A lone phenylalanine is the only aromatic residue in this binding site on RaiA, the ribosome-associated translation inhibitor of an Eisenbacteria bacterium. It lies in a stretch of acidic and hydrophobic residues, and the site also takes in a strand edge, a helix rich in arginine and lysine, and a long loop.

The target sequence is: MEITISSRKFKLDPELRDHAEKRISKFTRYLEPIQEAHLVLAQEKYRQIAEISIRAAGMDLVSREQTTDMASSIDRVCDRVERQIKKVAARMKTRKSATKTIPAGSLVAEDDLHDLEVEEEFAPVVVRTNRYVKELLTVEDAINHLRDRDWDFLMFQNSRSGKVAVVYHRDDGNFGLVEPE

The starting design, a 65-residue minibinder, is: SERVTAMPVSKKYARKYLRRELKRIKEYQEENPDIEVLVSVEVEDDEDDPNTYLVMIFLEFEPRQ

Structure prediction before any mutation:
Amino acid sequence: MEITISSRKFKLDPELRDHAEKRISKFTRYLEPIQEAHLVLAQEKYRQIAEISIRAAGMDLVSREQTTDMASSIDRVCDRVERQIKKVAARMKTRKSATKTIPAGSLVAEDDLHDLEVEEEFAPVVVRTNRYVKELLTVEDAINHLRDRDWDFLMFQNSRSGKVAVVYHRDDGNFGLVEPE
Amino acid sequence: SERVTAMPVSKKYARKYLRRELKRIKEYQEENPDIEVLVSVEVEDDEDDPNTYLVMIFLEFEPRQ
Repeated sequence: MEITISSRKFKLDPELRDHAEKRISKFTRYLEPIQEAHLVLAQEKYRQIAEISIRAAGMDLVSREQTTDMASSIDRVCDRVERQIKKVAARMKTRKSATKTIPAGSLVAEDDLHDLEVEEEFAPVVVRTNRYVKELLTVEDAINHLRDRDWDFLMFQNSRSGKVAVVYHRDDGNFGLVEPE
Repeated sequence: SERVTAMPVSKKYARKYLRRELKRIKEYQEENPDIEVLVSVEVEDDEDDPNTYLVMIFLEFEPRQ
């Protein structure tokens, strides 16, 4: 197995490099032979990004993780790759008996997801939520309710207009209000 | 021979990613008429991130007769 570790625009601590190599070398417990393993590390403001790509006989795996700490990102991406190896190996074993296979030459862009029987996997799912308050509130009260919760929006009835309204966090740190006319 | 690609892709972009990969696979088949490429795809929710799919693309390469 050839292990390559690249760090983009920063110097990687030798102890952390050794740790990553040790973690990656253990992938052979689950998958042999592995031809190449590439770890690419990048820093982007407060994000520590770790991406692994694995090339093994009959298997290409890619995984990416990011946290605020590079050691954590490396550990998380290695954990994810280990789970992916196990999952893909299981699917290869069971797939021959149950999965629809089509010739690549028969692929037509408009029909390809349907013909491969995966279109329903991309159908939207409606998840019901209780992100509302039953009380009549002023907009200021609604903002305070939203601040006290880990929600992206709050639905309420505006005491001044009598109408149902939504208040939400804007990207600029201010609050937005949606209220029908 | 067989090849599997497994890629975690955000649910927002997973459909676009898959269509791009299928286009590349079709182009590969067209450039290599001496083989037959057989395709299947599995998509499932990623266990680590509810906003991510794991997209698995299975290829089989067969010599043409």

Every structure and binding outcome here is a computed prediction, not an experimental measurement. Each design is compared with its parent, the best design so far, and its changes are kept only if it ranks better.

What happens when R3K, V4Q and K26L are made together? On the binder's first strand, Arg3 forms a salt bridge with target Asp60, while Val4 pairs its backbone with target Gly58 and Asp60 and rests against Val88 and Met92. Binder Lys26, on the helix, lies against target Leu107 and hydrogen-bonds to its backbone.

The calculation strongly disfavors this design and finds no reliable pose. A polar glutamine may suit Val4's hydrophobic surroundings poorly, but the three effects cannot be separated.

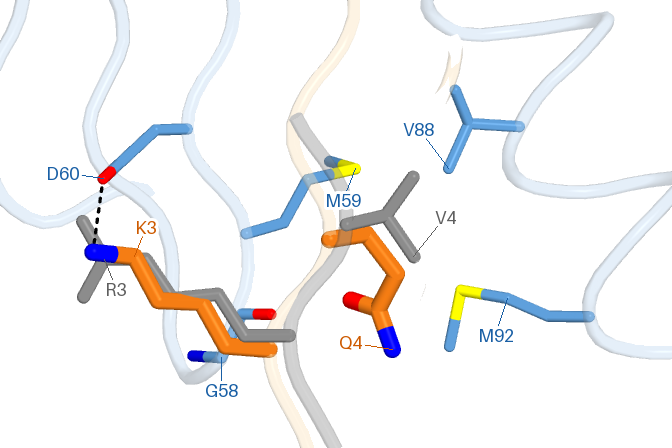
V4Q and R3K, with old side chains in gray, new ones in orange, and target residues including Asp60, Val88 and Met92 in blue. Here and below, any dashes link polar atoms that lie close in one sampled model; only those that persist from model to model count as bonds in the text.

How does R3K fare alongside P8L and E36K? Binder Arg3 pairs with target Asp60, Pro8 sits against target Ser63, and Glu36, on the second strand, only grazes target Pro103.

This design ranks worse, and its placement is uncertain. R3K is common to both designs so far, though either companion change could be responsible here.

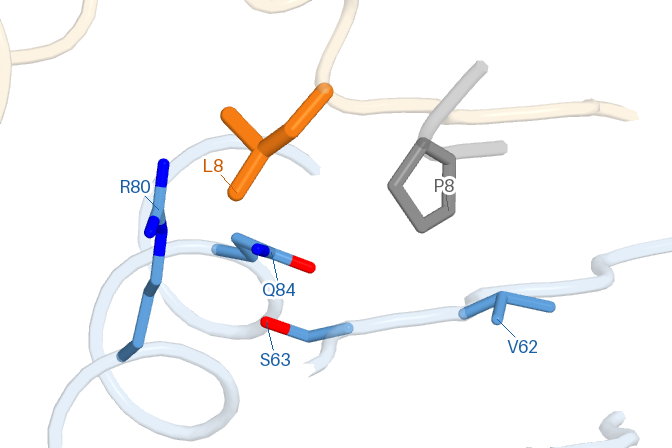
P8L beside target Val62, Ser63, Arg80 and Gln84.

What does S40G do? Ser40, on the binder's second strand, hydrogen-bonds to target Arg95 and touches Thr101.

The design ranks level with the parent, so serine stays. Glycine only brushes the target, while binder Val39 gains contact with target Ile102 and Leu107, and binder Phe58 with target Thr99. These gains may offset the loss, or the serine may contribute little.

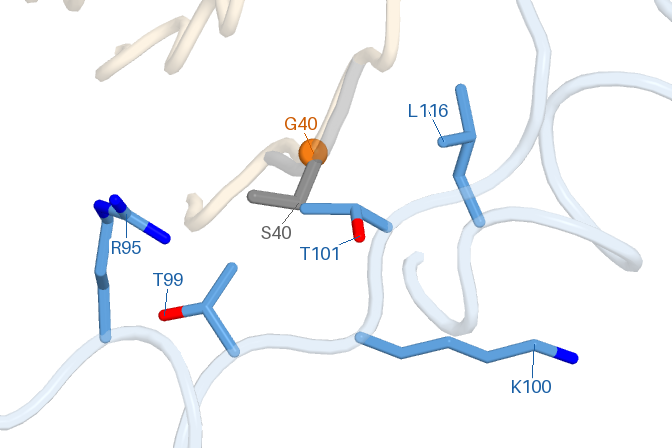
S40G among target Arg95, Thr99 and Thr101.

And L18V? Leu18, on the binder's helix, lies against target Leu113 and that lone phenylalanine, Phe122.

Predicted binding is essentially unchanged. Valine reaches both residues, suggesting that a smaller hydrophobic side chain suffices, although some second-strand contacts shift or disappear. The parent keeps leucine.

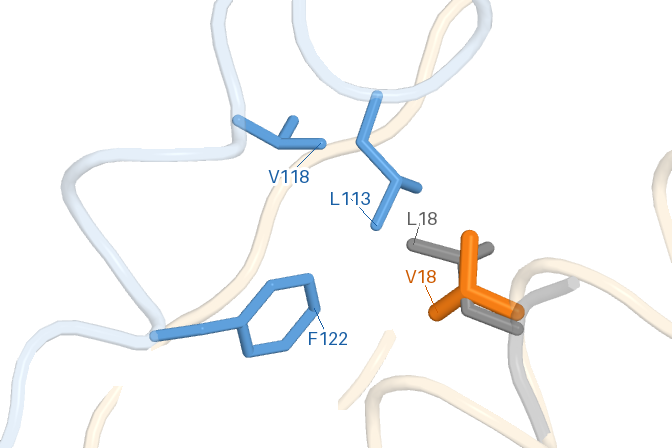
L18V facing target Leu113, Val118 and Phe122.

What comes of combining K26F, L38R and E42D? Binder Lys26 contacts target Leu107, and Leu38 rests on target Pro103. Binder Glu42 forms a salt bridge with target Arg91 and a hydrogen bond with Thr99.

The combination scores below the parent, with no dependable pose. Aspartate may be too short for Glu42's partners, and the other changes may disturb the fit along the target's loop, but none is tested alone.

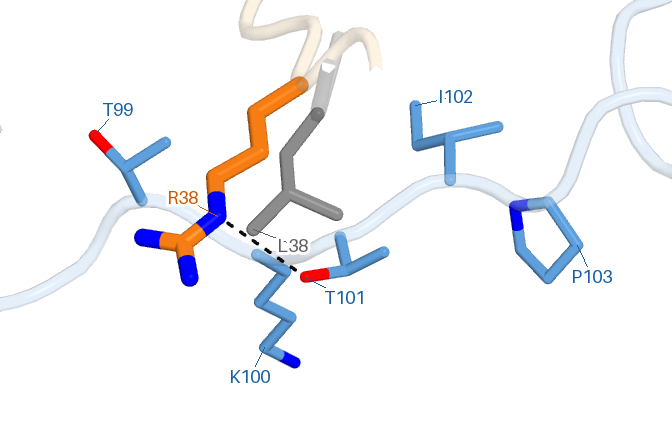
L38R beside the target loop from Thr99 to Pro103.

How do R15F and S40Y compare with the parent? Arg15, on the binder's helix, lies against target Leu113 and Phe122, while binder Ser40 meets target Arg95 and Thr101.

They are predicted to impair binding, and the modelled complex is too uncertain to read. Position 40 tolerates losing its side chain but may lack room for a ring. The loss of Arg15 could also matter.

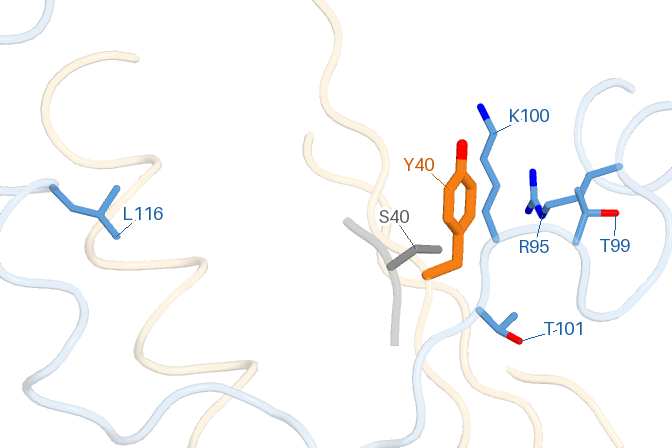
S40Y near target Arg95, Thr101 and Leu116.

What if S40Y comes with V37F instead? Binder Val37 touches target Ala104 and pairs with its backbone, along the same strand where Ser40 meets target Arg95 and Thr101.

This pair also ranks worse, again without a trustworthy pose. Suspicion of the shared tyrosine grows, although the new phenylalanine might itself crowd the target's loop.

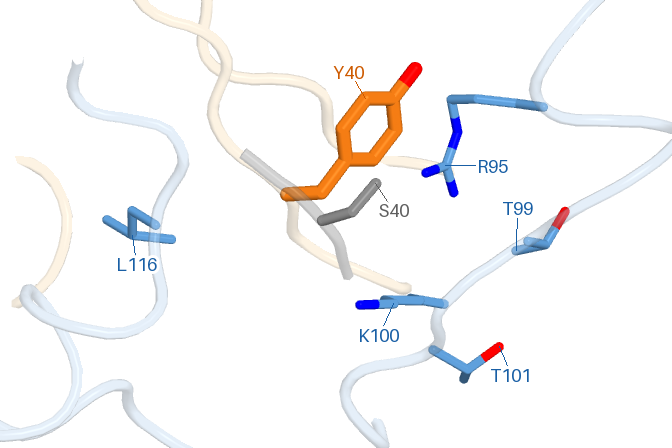
S40Y with target Arg95, Thr99, Lys100 and Thr101.

Where do T5N and D46Y lead? Thr5, on the binder's first strand, hardly reaches target Asp60. Asp46, in a binder loop, forms a salt bridge with target Arg80.

The design scores far above the parent and replaces it. Asn5 remains marginal, but Tyr46 lies against target Arg80 and hydrogen-bonds to the backbone of Arg64. Binder Pro8 gains a backbone hydrogen bond to Arg64 too. Binder Glu47 switches its salt bridge from target Lys87 to Arg80, and binder Asp48 loses its bridge to target Arg83. Tyrosine seems the likelier contributor, since its ring can cover an arginine while its hydroxyl reaches the strand, but the changes are not separated.

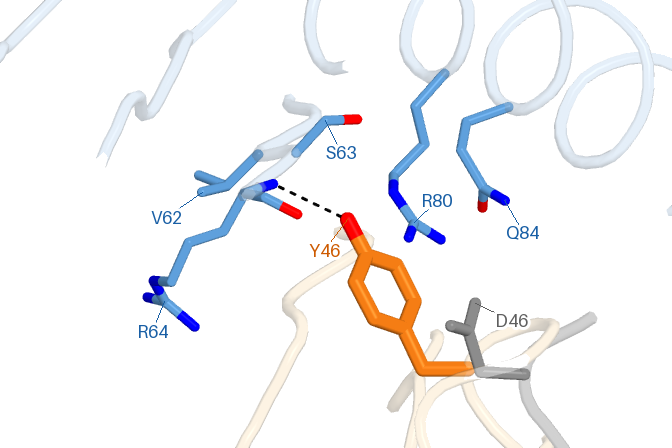
D46Y beside target Ser63, Arg64 and Arg80.

What effect do L22N and L38V have on this parent? Leu22, on the binder's helix, nestles among target Leu107, Asp112 and Leu116, and binder Leu38 touches target Pro103.

The design ranks far worse and cannot be placed with confidence. A plausible cause is the polar asparagine between target leucines, though shortening residue 38 may add to the cost.

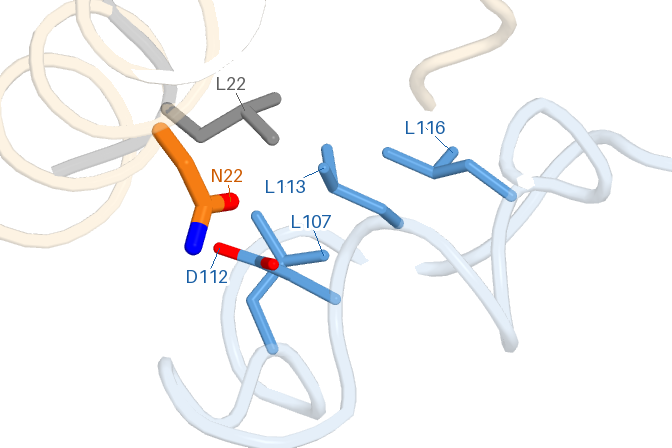
L22N laid onto the earlier design's pose, with target Leu107, Asp112, Leu113 and Leu116.

What about the charge reversal E2R? In the current parent, binder Glu2 forms salt bridges with target Arg95 and Lys96.

The calculation has no real preference, and glutamate stays. Arginine instead leans on target Met92 and hydrogen-bonds to its backbone, which may compensate for the lost charge pairing.

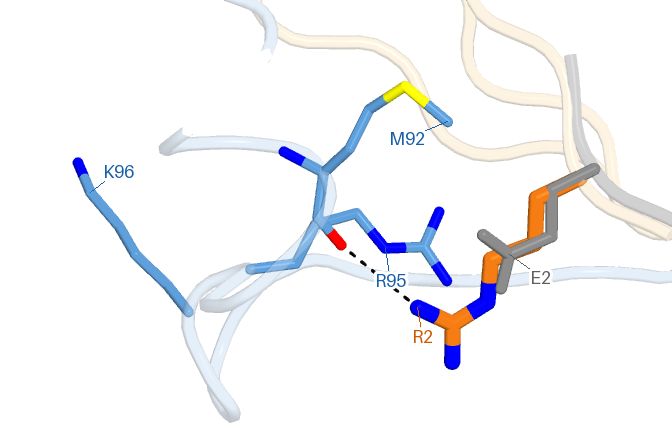
E2R near target Met92, Arg95 and Lys96.

How does the design respond to N5I and Y46D? Binder Asn5 only skims target Asp60, whereas Tyr46 engages target Arg80 and the Arg64 backbone.

These changes are predicted to impair binding greatly. Ile5 is just as peripheral, and Asp46 returns to its salt bridge with target Arg80. The neighboring loop salt bridges return too, while the binder's first strand loses contacts with target Met59, Val62 and Lys96. This supports the inference that tyrosine offers more here than a complementary charge, although position 5 again changes with it.

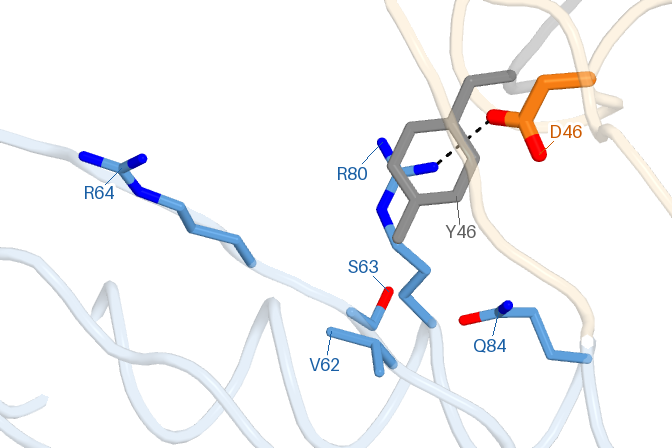
Y46D with target Val62, Arg64 and Arg80.

What does M56K do by itself? Met56, on the binder's third strand, lies against target Arg91.

It scores far below the parent, leaving no credible pose. Here the cost belongs to a single change. Methionine can cover the hydrocarbon part of an arginine, whereas lysine probably brings an unwelcome positive charge to this basic helix.

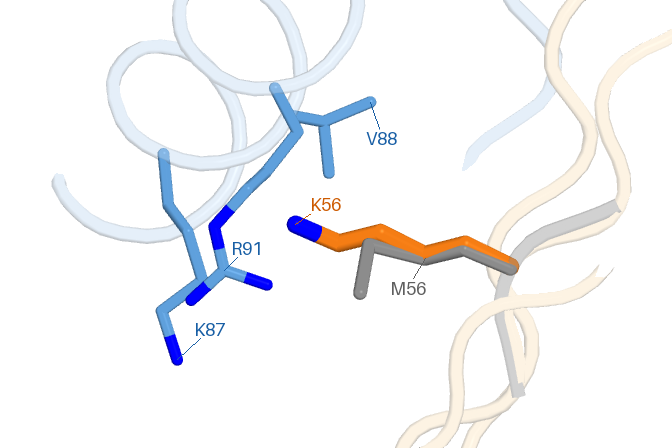
M56K laid onto the earlier design's pose, with target Lys87, Val88 and Arg91.

How do M7R, R19K and L54F work out together? Binder Met7 touches target Val62. Binder Arg19 contacts target Leu113 and hydrogen-bonds to the Ala109 backbone, while Leu54, on the third strand, scarcely reaches target Gln84 and Lys87.

The calculation favors this design, making it the new parent. Arg7 still meets target Val62, Lys19 keeps target Leu113 and forms a salt bridge with Glu110, and Phe54 settles against target Gln84 and Val88. Some polar contacts elsewhere disappear, including binder Pro8's bond to target Arg64. The larger ring may fill space that leucine leaves open, but the credit cannot be assigned to one change.

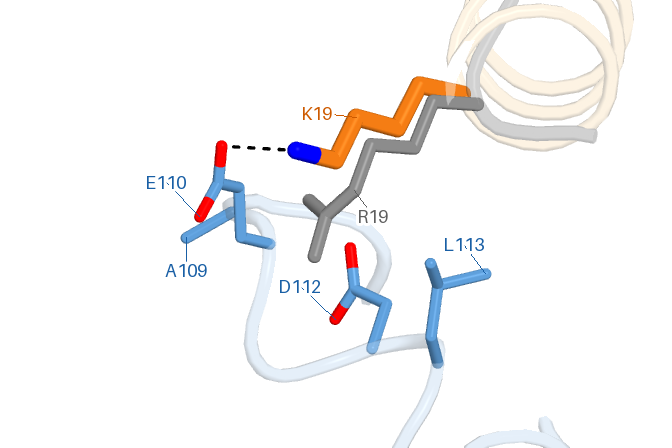
R19K beside target Ala109, Glu110, Asp112 and Leu113.

What follows from R3Y? Binder Arg3 forms a salt bridge with Asp60 on the target's strand edge.

The design ranks better, and the change is carried forward. Tyr3 hydrogen-bonds to target Asp60 and lies against both it and Gly58. Elsewhere, binder Phe54 gains contact with target Leu61, and Ser40 loses its bond to target Arg95. Tyrosine probably helps by covering more of the strand while keeping a polar link.

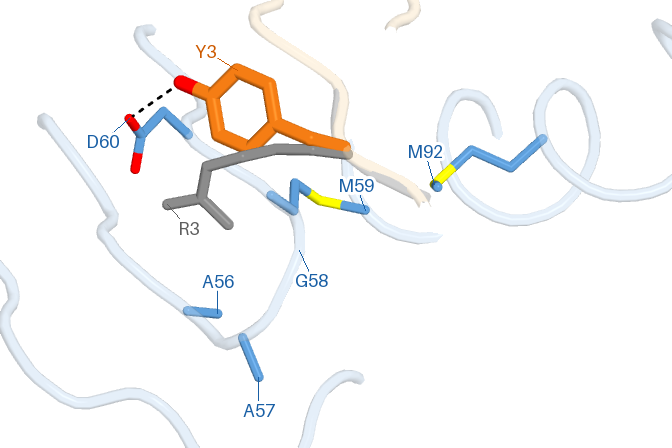
R3Y along target Gly58, Met59 and Asp60.

What is the result of R7G, E44Y and Y46D? Binder Arg7 rests on target Val62, Glu44 forms salt bridges with target Lys87 and Arg91, and Tyr46 hydrogen-bonds to target Arg64 and Arg80 while covering the latter.

This set is heavily disfavored by the calculation. Gly7 nearly loses target Val62, Tyr44 touches and hydrogen-bonds to target Arg91 without either salt bridge, and Asp46 pairs with target Arg80. Binder Ala6 and Pro8 also lose packing. The result fits the earlier removal of Tyr46, though a flexible glycine in the strand and the lost charge at 44 could both contribute.

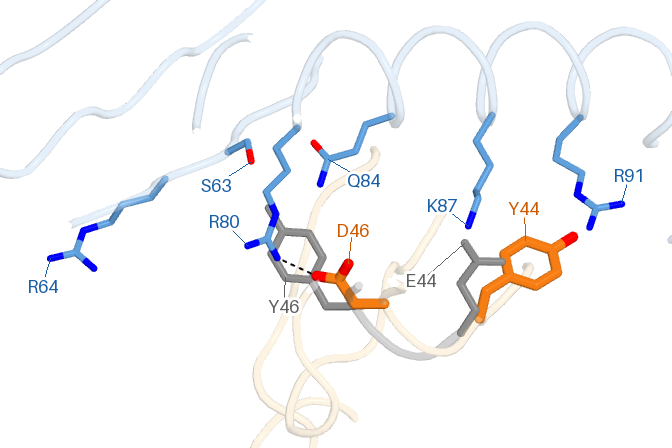
Y46D and E44Y with target Arg64, Arg80, Lys87 and Arg91.

Where do E2D and F54L leave the design? Binder Glu2 now pairs with target Arg95, and Phe54 fits against target Leu61, Gln84 and Val88.

It scores below the parent. Asp2 forms salt bridges with target Arg95 and Lys96, but Leu54 makes only glancing contact with target Gln84 and Lys87. Because position 2 keeps its charge pairing and tolerates even arginine in an earlier design, the missing ring is the likelier cause.

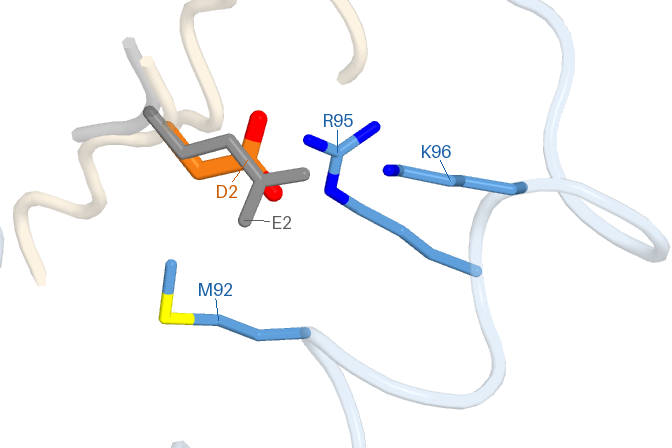
E2D beside target Met92, Arg95 and Lys96.

Which design ranks best overall? It is the one carrying R3Y, T5N, M7R, R19K, D46Y and L54F, which scores far above the start and has a confidently predicted interface.

Its sequence is: SEYVNARPVSKKYARKYLKRELKRIKEYQEENPDIEVLVSVEVEDYEDDPNTYFVMIFLEFEPRQ

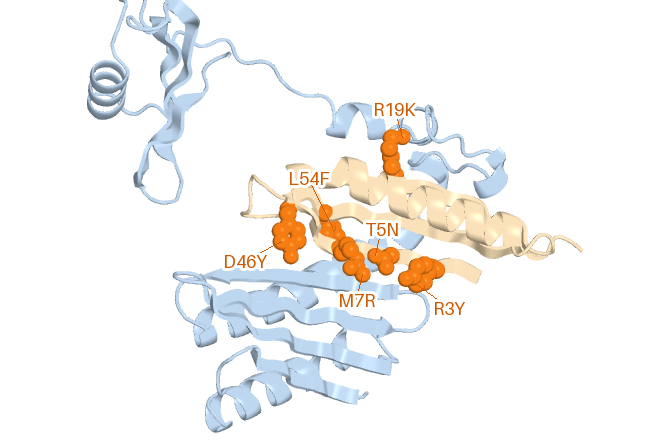
The whole final complex, with the target in pale blue, the binder in pale orange, and side chains that differ from the start as orange spheres.

What, then, does this target want from a binder? The predictions favor backbone pairing on two fronts: binder Val4 and Ala6 along target Gly58 to Val62, and binder Val37 and Val39 along target Ile102 to Ala104. Onto that frame they favor well-placed aromatic side chains: tyrosine at binder position 3 against target Asp60, tyrosine at 46 between target Arg64 and Arg80, and phenylalanine at 54 against target Leu61, Gln84 and Val88. Only Tyr3 is tested alone, and the other two are inferred from combined changes and their reversals.

The best design also keeps hydrophobic residues at binder positions 18 and 22 for the target's leucines and Phe122. It meets the basic helix with uncharged Met56 and Phe58 and acidic Glu42 and Glu44. There is some latitude, since E2R, L18V and S40G each leave predicted binding about the same.

The predictions argue most directly against lysine at binder position 56. With less certainty, they disfavor polar replacements at 4 and 22, a bulky ring at 40, and a return to aspartate at 46 or leucine at 54. Even beside a charged target residue, they can prefer a side chain that both packs and hydrogen-bonds to one that simply supplies the opposite charge.